Interviewer: The starting design is a 68-residue minibinder, and its target is a protein-tyrosine-phosphatase from Cytophagales, or possibly one domain of it.

Target sequence: MIKVLYICLGNICRSPLAEAIMRQLVEEEGLSDKFEIDSCGTAAYHIGETPDERTLANARKNGIEINHRGRQFSTLDFEQFDYLLTMDDANFRKVKALQNGKGDYKLGKLRDFDEEGIGQDVPDPYYGGPEGFQHVFDLLMRSNKALLQSLKEAHQLV

Starting binder: DQALVERFDRLALRLHQSLRRQGKPFEAHKLGQEVHNALVQLMTSDNREAMIEAVRELVREAEAAENQ

This is the structural model for those sequences.
Amino acid sequence: MIKVLYICLGNICRSPLAEAIMRQLVEEEGLSDKFEIDSCGTAAYHIGETPDERTLANARKNGIEINHRGRQFSTLDFEQFDYLLTMDDANFRKVKALQNGKGDYKLGKLRDFDEEGIGQDVPDPYYGGPEGFQHVFDLLMRSNKALLQSLKEAHQLV
Amino acid sequence: DQALVERFDRLALRLHQSLRRQGKPFEAHKLGQEVHNALVQLMTSDNREAMIEAVRELVREAEAAENQ
């Protein structure tokens, strides 16, 4: 079982969509029984809430279903997940600062798996219009495809 | 240190909720980002000036929001 956790600030715009995209990608390849996928936020602002309506609208436009309610990152997640994938530098620094020596995982930024996006962020679309939300979708789709290929190689999936 | 981070988290949540109740979700989001970034700086550096400035700014913003 490969356990993947996506992390952003509020768990309403970026990480729930990243989770849903990967869930669909693994389903399309018949790998659903090999993956456990979740998302969370570094902040508590939207605990229990459904994703932002603009994210949901963009996901529907792109054929992606999101079934998630916001939750906050917990240090228990270090022991429950194999890959902790942050959306931006602030998310990364927050999670890194919470490390406690427990668990066996890889912490990084999602875009570092995409050769064309190494070092770059998935930007926060909150202040933008539909084009900003679509831009985030495109980045997440590309990055998740690259991530899935890397995980298949690392875990010898065919 | 850890207690200070927890105090900042609680303050940030209260301010965010207050601004949302006032019908100001964009301001709530911006304030949440600013506070969260300040908390990251506190957690990743031994910079007491940055900590003090972050607290003062949160207090000023909370007072401004309550006076609206």

How does the binder sit on the target?

Designer: Every structure and outcome here comes from computation, not from measurement. The binder uses two of its three helices. On helix 1, Ala12, Leu13 and His16 gather around the target's Tyr45, and Arg20 forms a salt bridge with the target's Glu49.

On helix 2, Phe26 and His29 lie against a target loop carrying Tyr126 and Tyr127. The binder's His29 and Gln33 hydrogen bond to Asp124 in that loop, and its Lys30 and Gln33 to Tyr127. Farther along, the binder's Gly32 makes a backbone hydrogen bond to target Tyr45, and its His36 sits among target Leu9, Thr42, Ala43 and Lys94. Its Val40 and Met43 rest on a target helix bearing Arg93, Lys94, Ala97 and Leu98.

Interviewer: Call the best design so far the template, beginning with this one. What happens with F26V and H29R together?

Designer: Predicted affinity falls sharply, and the mutant has no reliable pose. Both original rings lie against the target's Tyr126 and Tyr127. Valine offers less surface than phenylalanine, and arginine may not reproduce histidine's hydrogen bond to target Asp124, despite its suitable charge. Either replacement could be responsible.

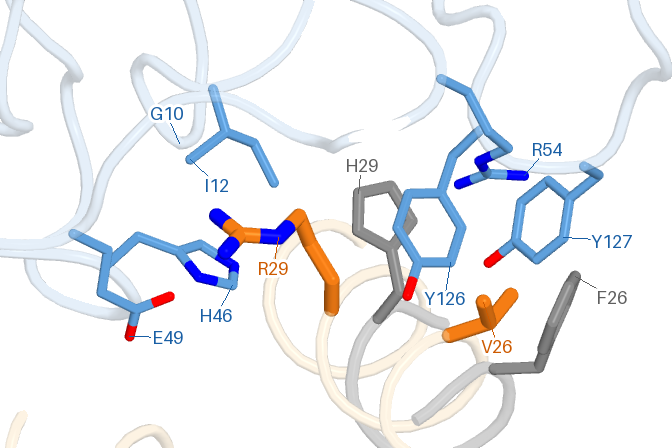
F26V and H29R overlaid on the template's pose near target His46, Tyr126 and Tyr127, with old side chains gray, new ones orange and target residues blue. Dashes in these pictures mark polar contacts in a single prediction; the text follows the consensus of the predictions, so the two can differ.

Interviewer: What about H16I with F26M?

Designer: This mutant underperforms badly in silico. In the template, the binder's His16 touches target Tyr45, and its Phe26 touches target Tyr126 and Tyr127. With both replaced, the binder's placement becomes uncertain. Flat rings may suit these tyrosines better than aliphatic chains do, but the two effects can't be separated.

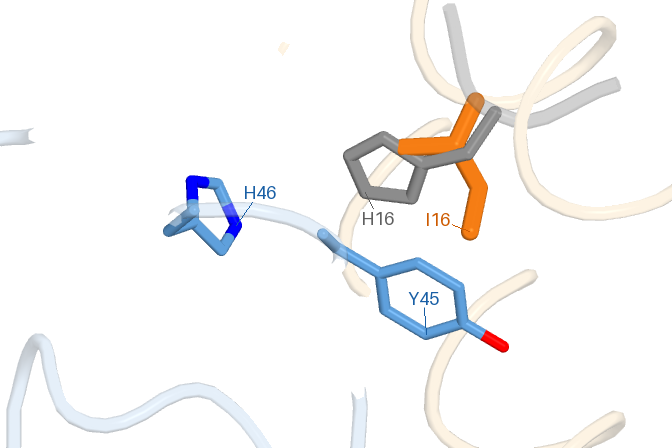
H16I overlaid on the template's pose beside target Tyr45 and His46.

Interviewer: How does K30R fare?

Designer: Predicted affinity holds about steady, so the template stays. Lysine and arginine both make a backbone hydrogen bond to the target's Tyr127, and exchanging one long, positive side chain for another adds no contact.

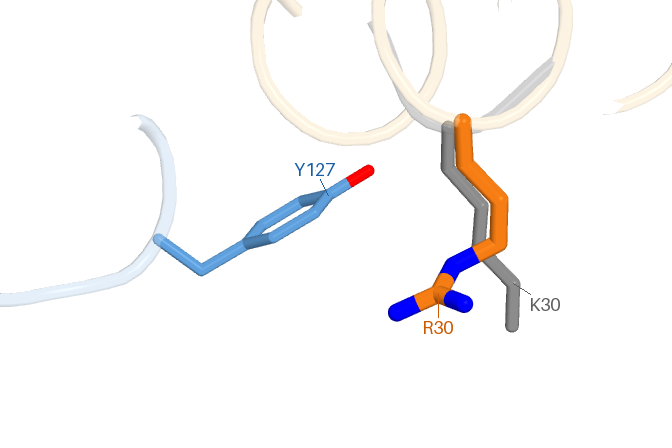
K30R beside target Tyr127.

Interviewer: And L13Y combined with H29L?

Designer: The modelled interaction gets much weaker, with no dependable pose. Tyrosine may be too bulky where the binder's Leu13 meets target Tyr45. Leucine's side chain, meanwhile, cannot make the hydrogen bond that the binder's His29 offers target Asp124. Both explanations are plausible, and neither is isolated.

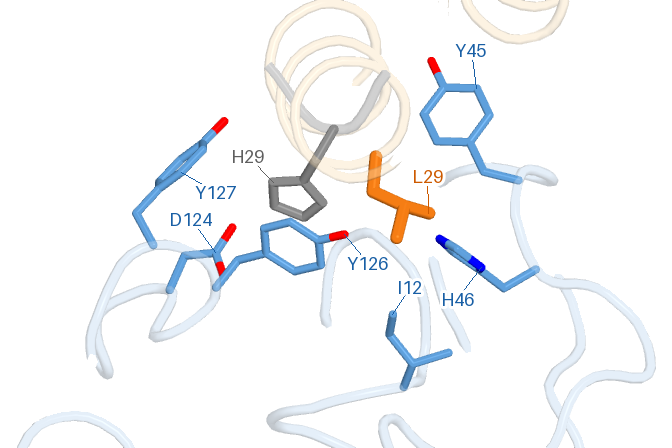
H29L overlaid on the template's pose near target Asp124, Tyr126 and Tyr127.

Interviewer: What does A12L do on helix 1?

Designer: It is predicted to diminish binding greatly. The binder's Ala12 fits against target Tyr45, whereas the leucine mutant can't be placed with confidence. I infer that space is tight there. A larger hydrophobic side chain helps only when there is room for it.

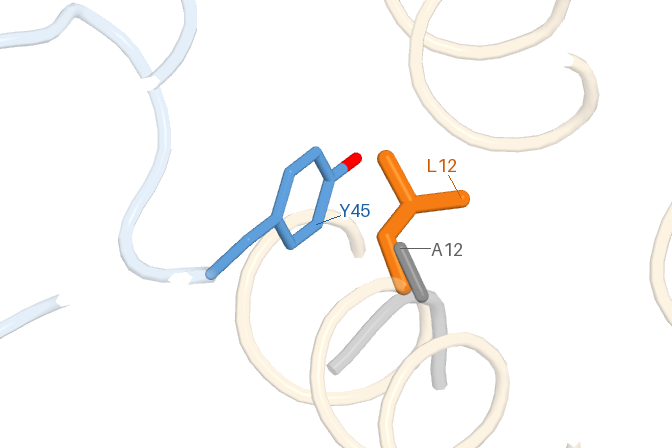
A12L next to target Tyr45.

Interviewer: And H36G, on helix 2?

Designer: The mutant performs about as well as the template in silico, and isn't kept. The binder's His36 touches target Leu9, Thr42, Ala43 and Lys94 and hydrogen bonds to that threonine, while glycine holds no lasting contact. Histidine apparently contributes little overall, even with all those neighbours.

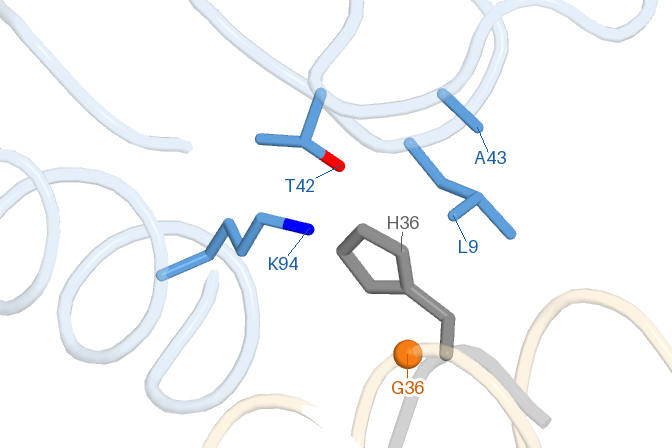
H36G among target Leu9, Thr42, Ala43 and Lys94.

Interviewer: What comes of D9A?

Designer: Predicted affinity falls steeply, and no clear pose remains. The binder's Asp9, on helix 1, only grazes target Lys94, so the contacts don't explain a loss this large. Its negative charge might help attract that lysine from a distance.

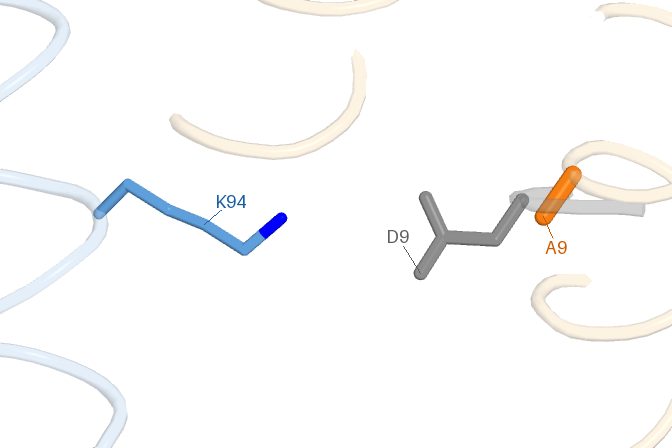
D9A overlaid on the template's pose near target Lys94.

Interviewer: How about H36E?

Designer: The modelled interaction gets stronger, and this mutant becomes the template. Glutamate keeps the contact with target Leu9, gives up those with target Thr42 and Ala43, and forms a salt bridge with target Lys94, which histidine merely touches. Since glycine roughly matches histidine, the gain probably comes from supplying a negative charge beside the lysine.

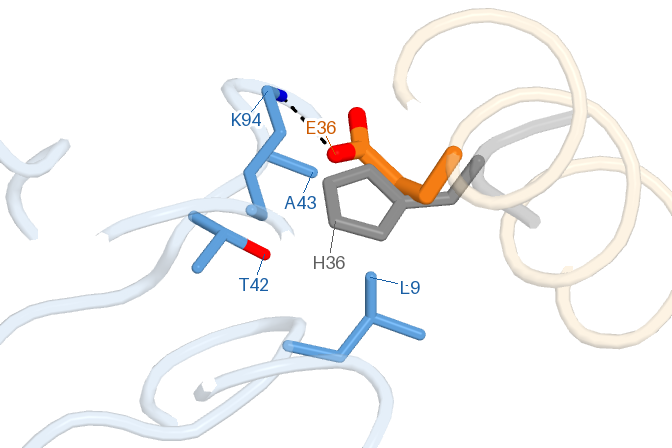
H36E with target Leu9, Thr42, Ala43 and Lys94.

Interviewer: With Glu36 in the binder, what does K30R do?

Designer: It leaves predicted binding essentially unchanged. The backbone hydrogen bond to target Tyr127 is there with either residue, and the template keeps its lysine.

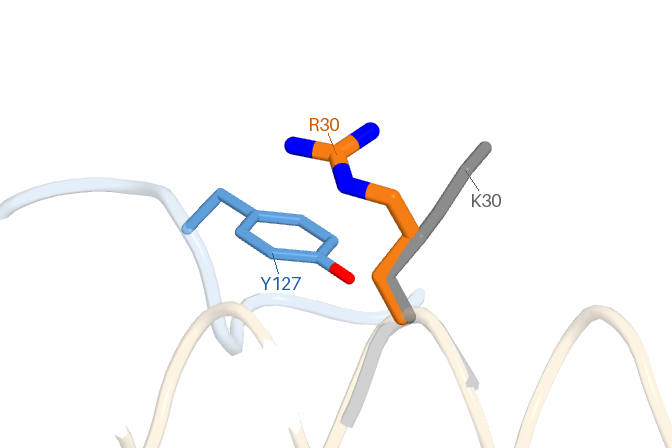
K30R near target Tyr127.

Interviewer: What about R20T together with K30N?

Designer: The pair is predicted to diminish binding severely, and the pose becomes unreliable. The binder's Arg20 pairs with target Glu49 and hydrogen bonds to the backbone of target Tyr45. Threonine is short and neutral, so it cannot supply that salt bridge. The backbone bond from binder position 30 to target Tyr127 could in principle survive with asparagine. That makes R20T my likelier suspect, though neither replacement appears alone.

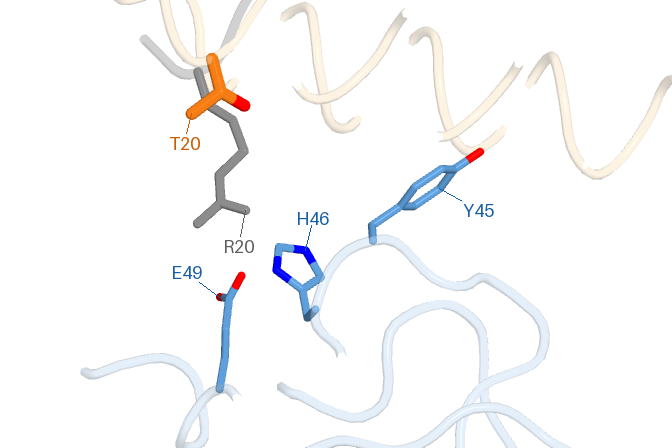
R20T beside target Tyr45, His46 and Glu49.

Interviewer: And A65I, on helix 3?

Designer: The modelled interaction is about as strong as before, so the template stands. Neither alanine nor isoleucine makes sustained contact with the target, which presumably leaves the added hydrophobic surface without a partner.

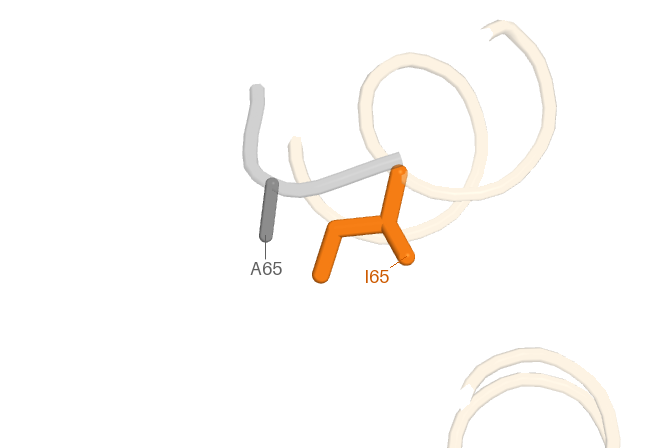
A65I, with no target residue close enough to draw.

Interviewer: How does F26Y compare?

Designer: It comes out roughly level in silico and isn't carried forward. Tyrosine lies against the target's Tyr126 and Tyr127 just as phenylalanine does. That fits a preference for an aromatic ring, although the valine and methionine mutants each carry a second replacement and can't prove it.

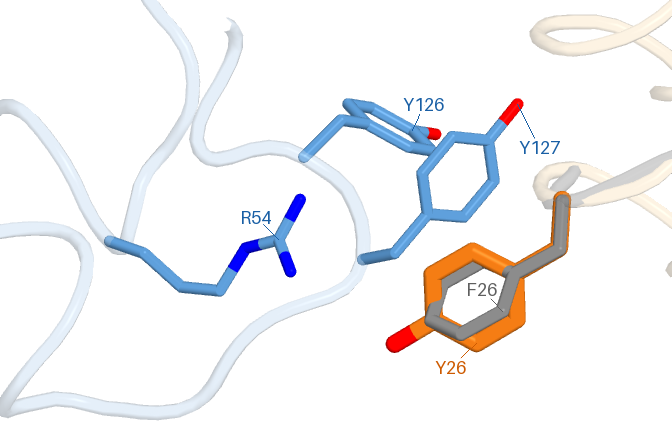
F26Y with target Arg54, Tyr126 and Tyr127.

Interviewer: What happens with D9E?

Designer: Predicted affinity rises, and Glu9 joins the template. Neither acid has a steady target contact at this position. Elsewhere, the binder's Glu36 gains packing against target Thr42, while its Met43 loses touch with target Lys94. Those shifts don't clearly explain the gain. Taken with D9A, the result suggests that negative charge matters here and that the longer side chain positions it better.

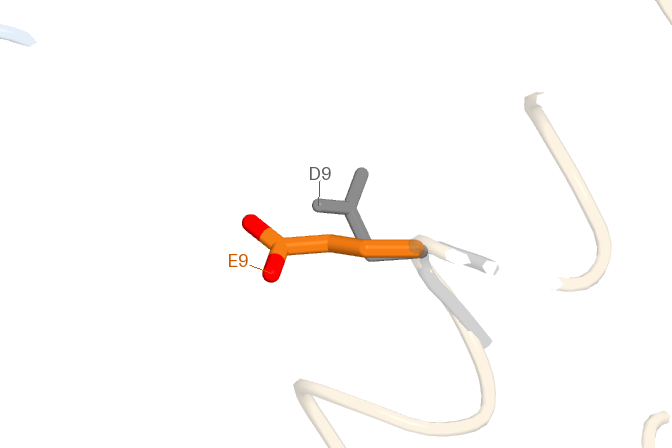
D9E, with no target residue near enough to show.

Interviewer: And E36G on this template?

Designer: The mutant underperforms in silico, so glutamate stays. In this template the binder's Glu36 touches target Leu9, Thr42 and Ala43, hydrogen bonds to the threonine and forms a salt bridge with target Lys94. Glycine loses all of that. The binder's Glu9 picks up a salt bridge to the same lysine, but apparently doesn't make up the difference.

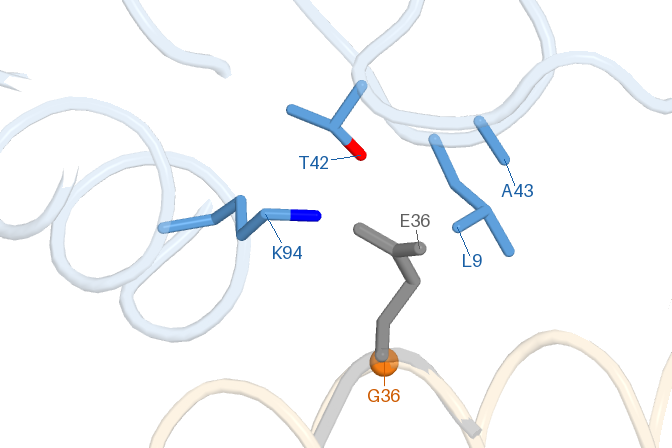
E36G among target Leu9, Thr42, Ala43 and Lys94.

Interviewer: What does H29D do?

Designer: The modelled interaction gets far weaker. The binder's His29 hydrogen bonds to target Asp124 and nestles against it, Tyr126 and Tyr127 in the same loop. Aspartate still touches target Tyr126, but its hydrogen bonds go to that tyrosine and target His46. The binder's Gln33 also loses its bonds to target Asp124 and Tyr127, and its Glu36 stops packing against target Thr42.

There are gains, a backbone hydrogen bond from binder Phe26 to target Tyr127 and contact between binder Met43 and target Lys94, but they don't compensate. A negative charge near the target's Asp124 probably repels it and unsettles the surrounding network.

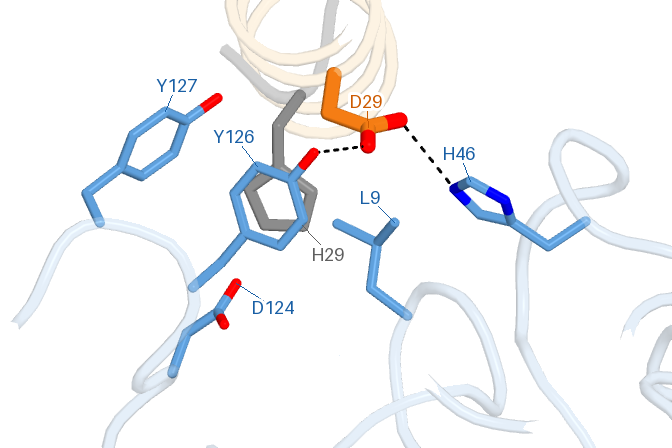
H29D with target His46, Asp124, Tyr126 and Tyr127.

Interviewer: How about N37D with V59A?

Designer: Together they are predicted to boost binding, and both enter the template. On helix 2, the binder's Asn37 only brushes target Ala90, whereas Asp37 forms a salt bridge with target Arg93. The binder's Glu36, Leu39 and Met43 gain packing against target Lys94, though Glu36 loses contact with target Ala43. Binder position 59, on helix 3, has no steady target contact with either residue. The new charge pair is the likelier cause, but an indirect effect of V59A can't be excluded.

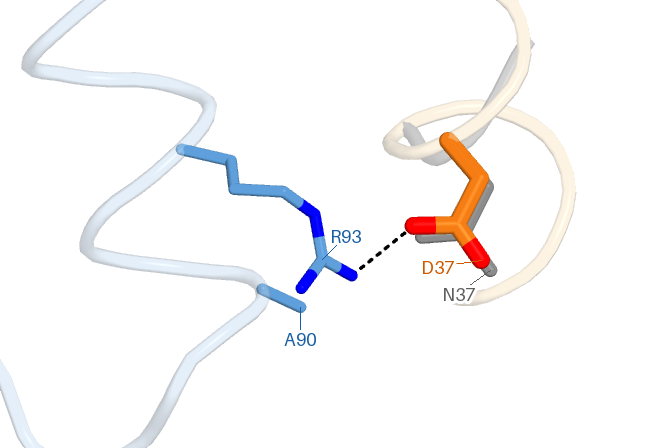
N37D beside target Ala90 and Arg93.

Interviewer: What does K30R do in this setting?

Designer: Predicted affinity hardly moves, and lysine is retained. Once more, both residues make the backbone hydrogen bond to target Tyr127, so they appear interchangeable across these templates.

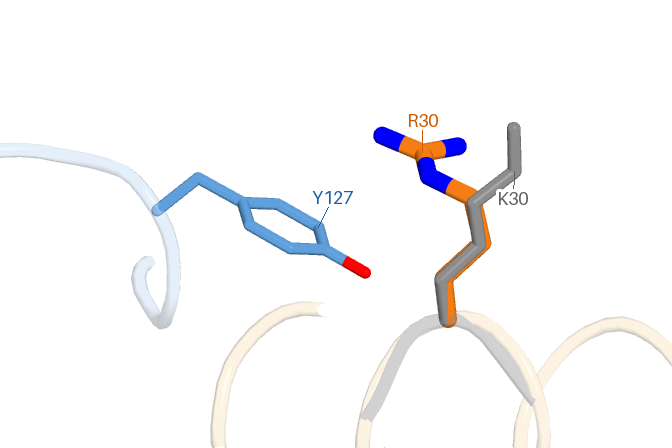
K30R next to target Tyr127.

Interviewer: And E61R?

Designer: The mutant roughly ties with the template in silico and isn't adopted. This reverses a charge on helix 3, where neither side chain engages the target. The binder's Leu39 loses its contact with target Lys94, at no evident cost.

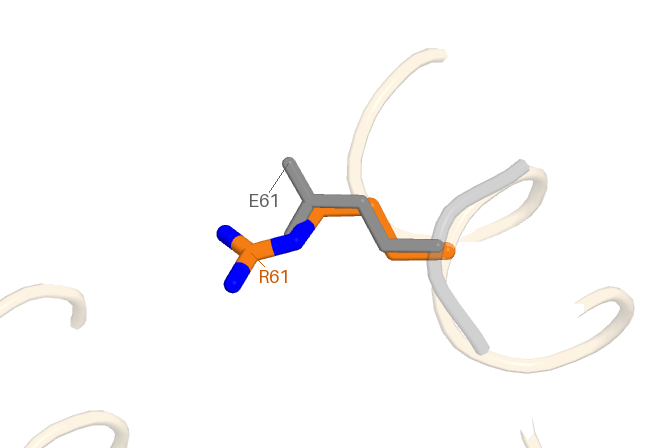
E61R, with no target residue within drawing range.

Interviewer: What about A64E?

Designer: Predicted binding stays much the same, so the template is unchanged. Neither residue at this helix 3 position holds a contact with the target. An added acid seems to help only when suitably placed.

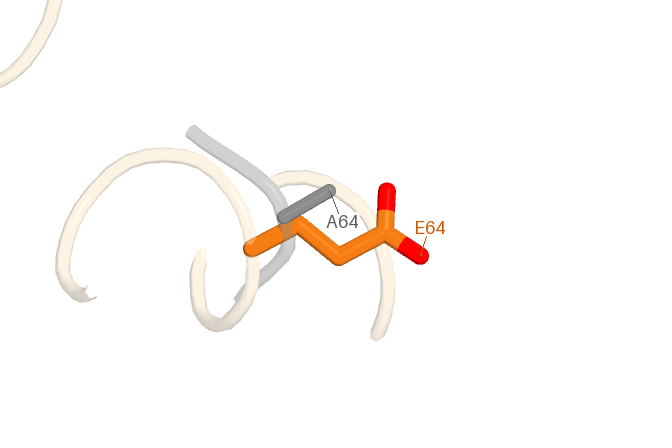
A64E, with no target residue close enough to appear.

Interviewer: Which design is best overall?

Designer: The current template, carrying D9E, H36E, N37D and V59A. It far outperforms the starting design in silico, and its interface is predicted with confidence.

Final binder: DQALVERFERLALRLHQSLRRQGKPFEAHKLGQEVEDALVQLMTSDNREAMIEAVRELAREAEAAENQ

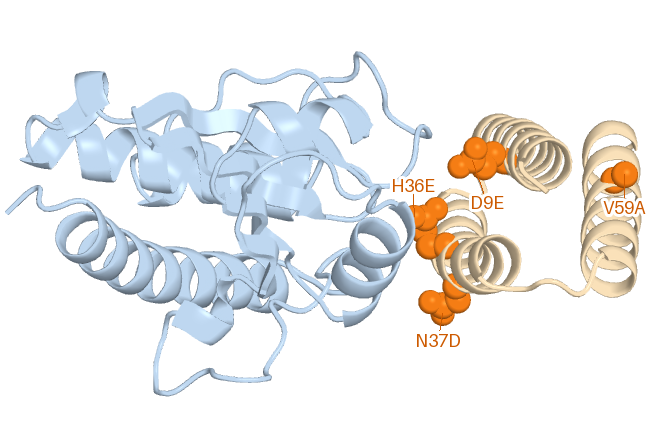
The whole final complex, with the target pale blue, the binder pale orange and side chains that differ from the start as orange spheres.

Interviewer: So what does this target want from a binder?

Designer: The predictions favor acids facing the positive residues on its helix: binder Glu36 for target Lys94 and, probably, binder Asp37 for target Arg93. They also favor an acid at binder position 9, preferably glutamate, for less obvious reasons. The binder's Leu39, Val40 and Met43 supply hydrophobic packing along that target helix, though no mutant tests them.

At the target loop bearing Asp124, Tyr126 and Tyr127, the favored binder has phenylalanine or tyrosine at 26, histidine at 29 and lysine or arginine at 30, with Gln33 adding hydrogen bonds. Around target Tyr45 and Glu49, it keeps a small residue at 12, along with Leu13, His16 and Arg20, although the evidence for those three comes from paired replacements.

The predictions argue against bulk at binder position 12, an acid at 29, and removing the negative charge at 9 or 36. Single replacements on helix 3, away from the interface, make little predicted difference.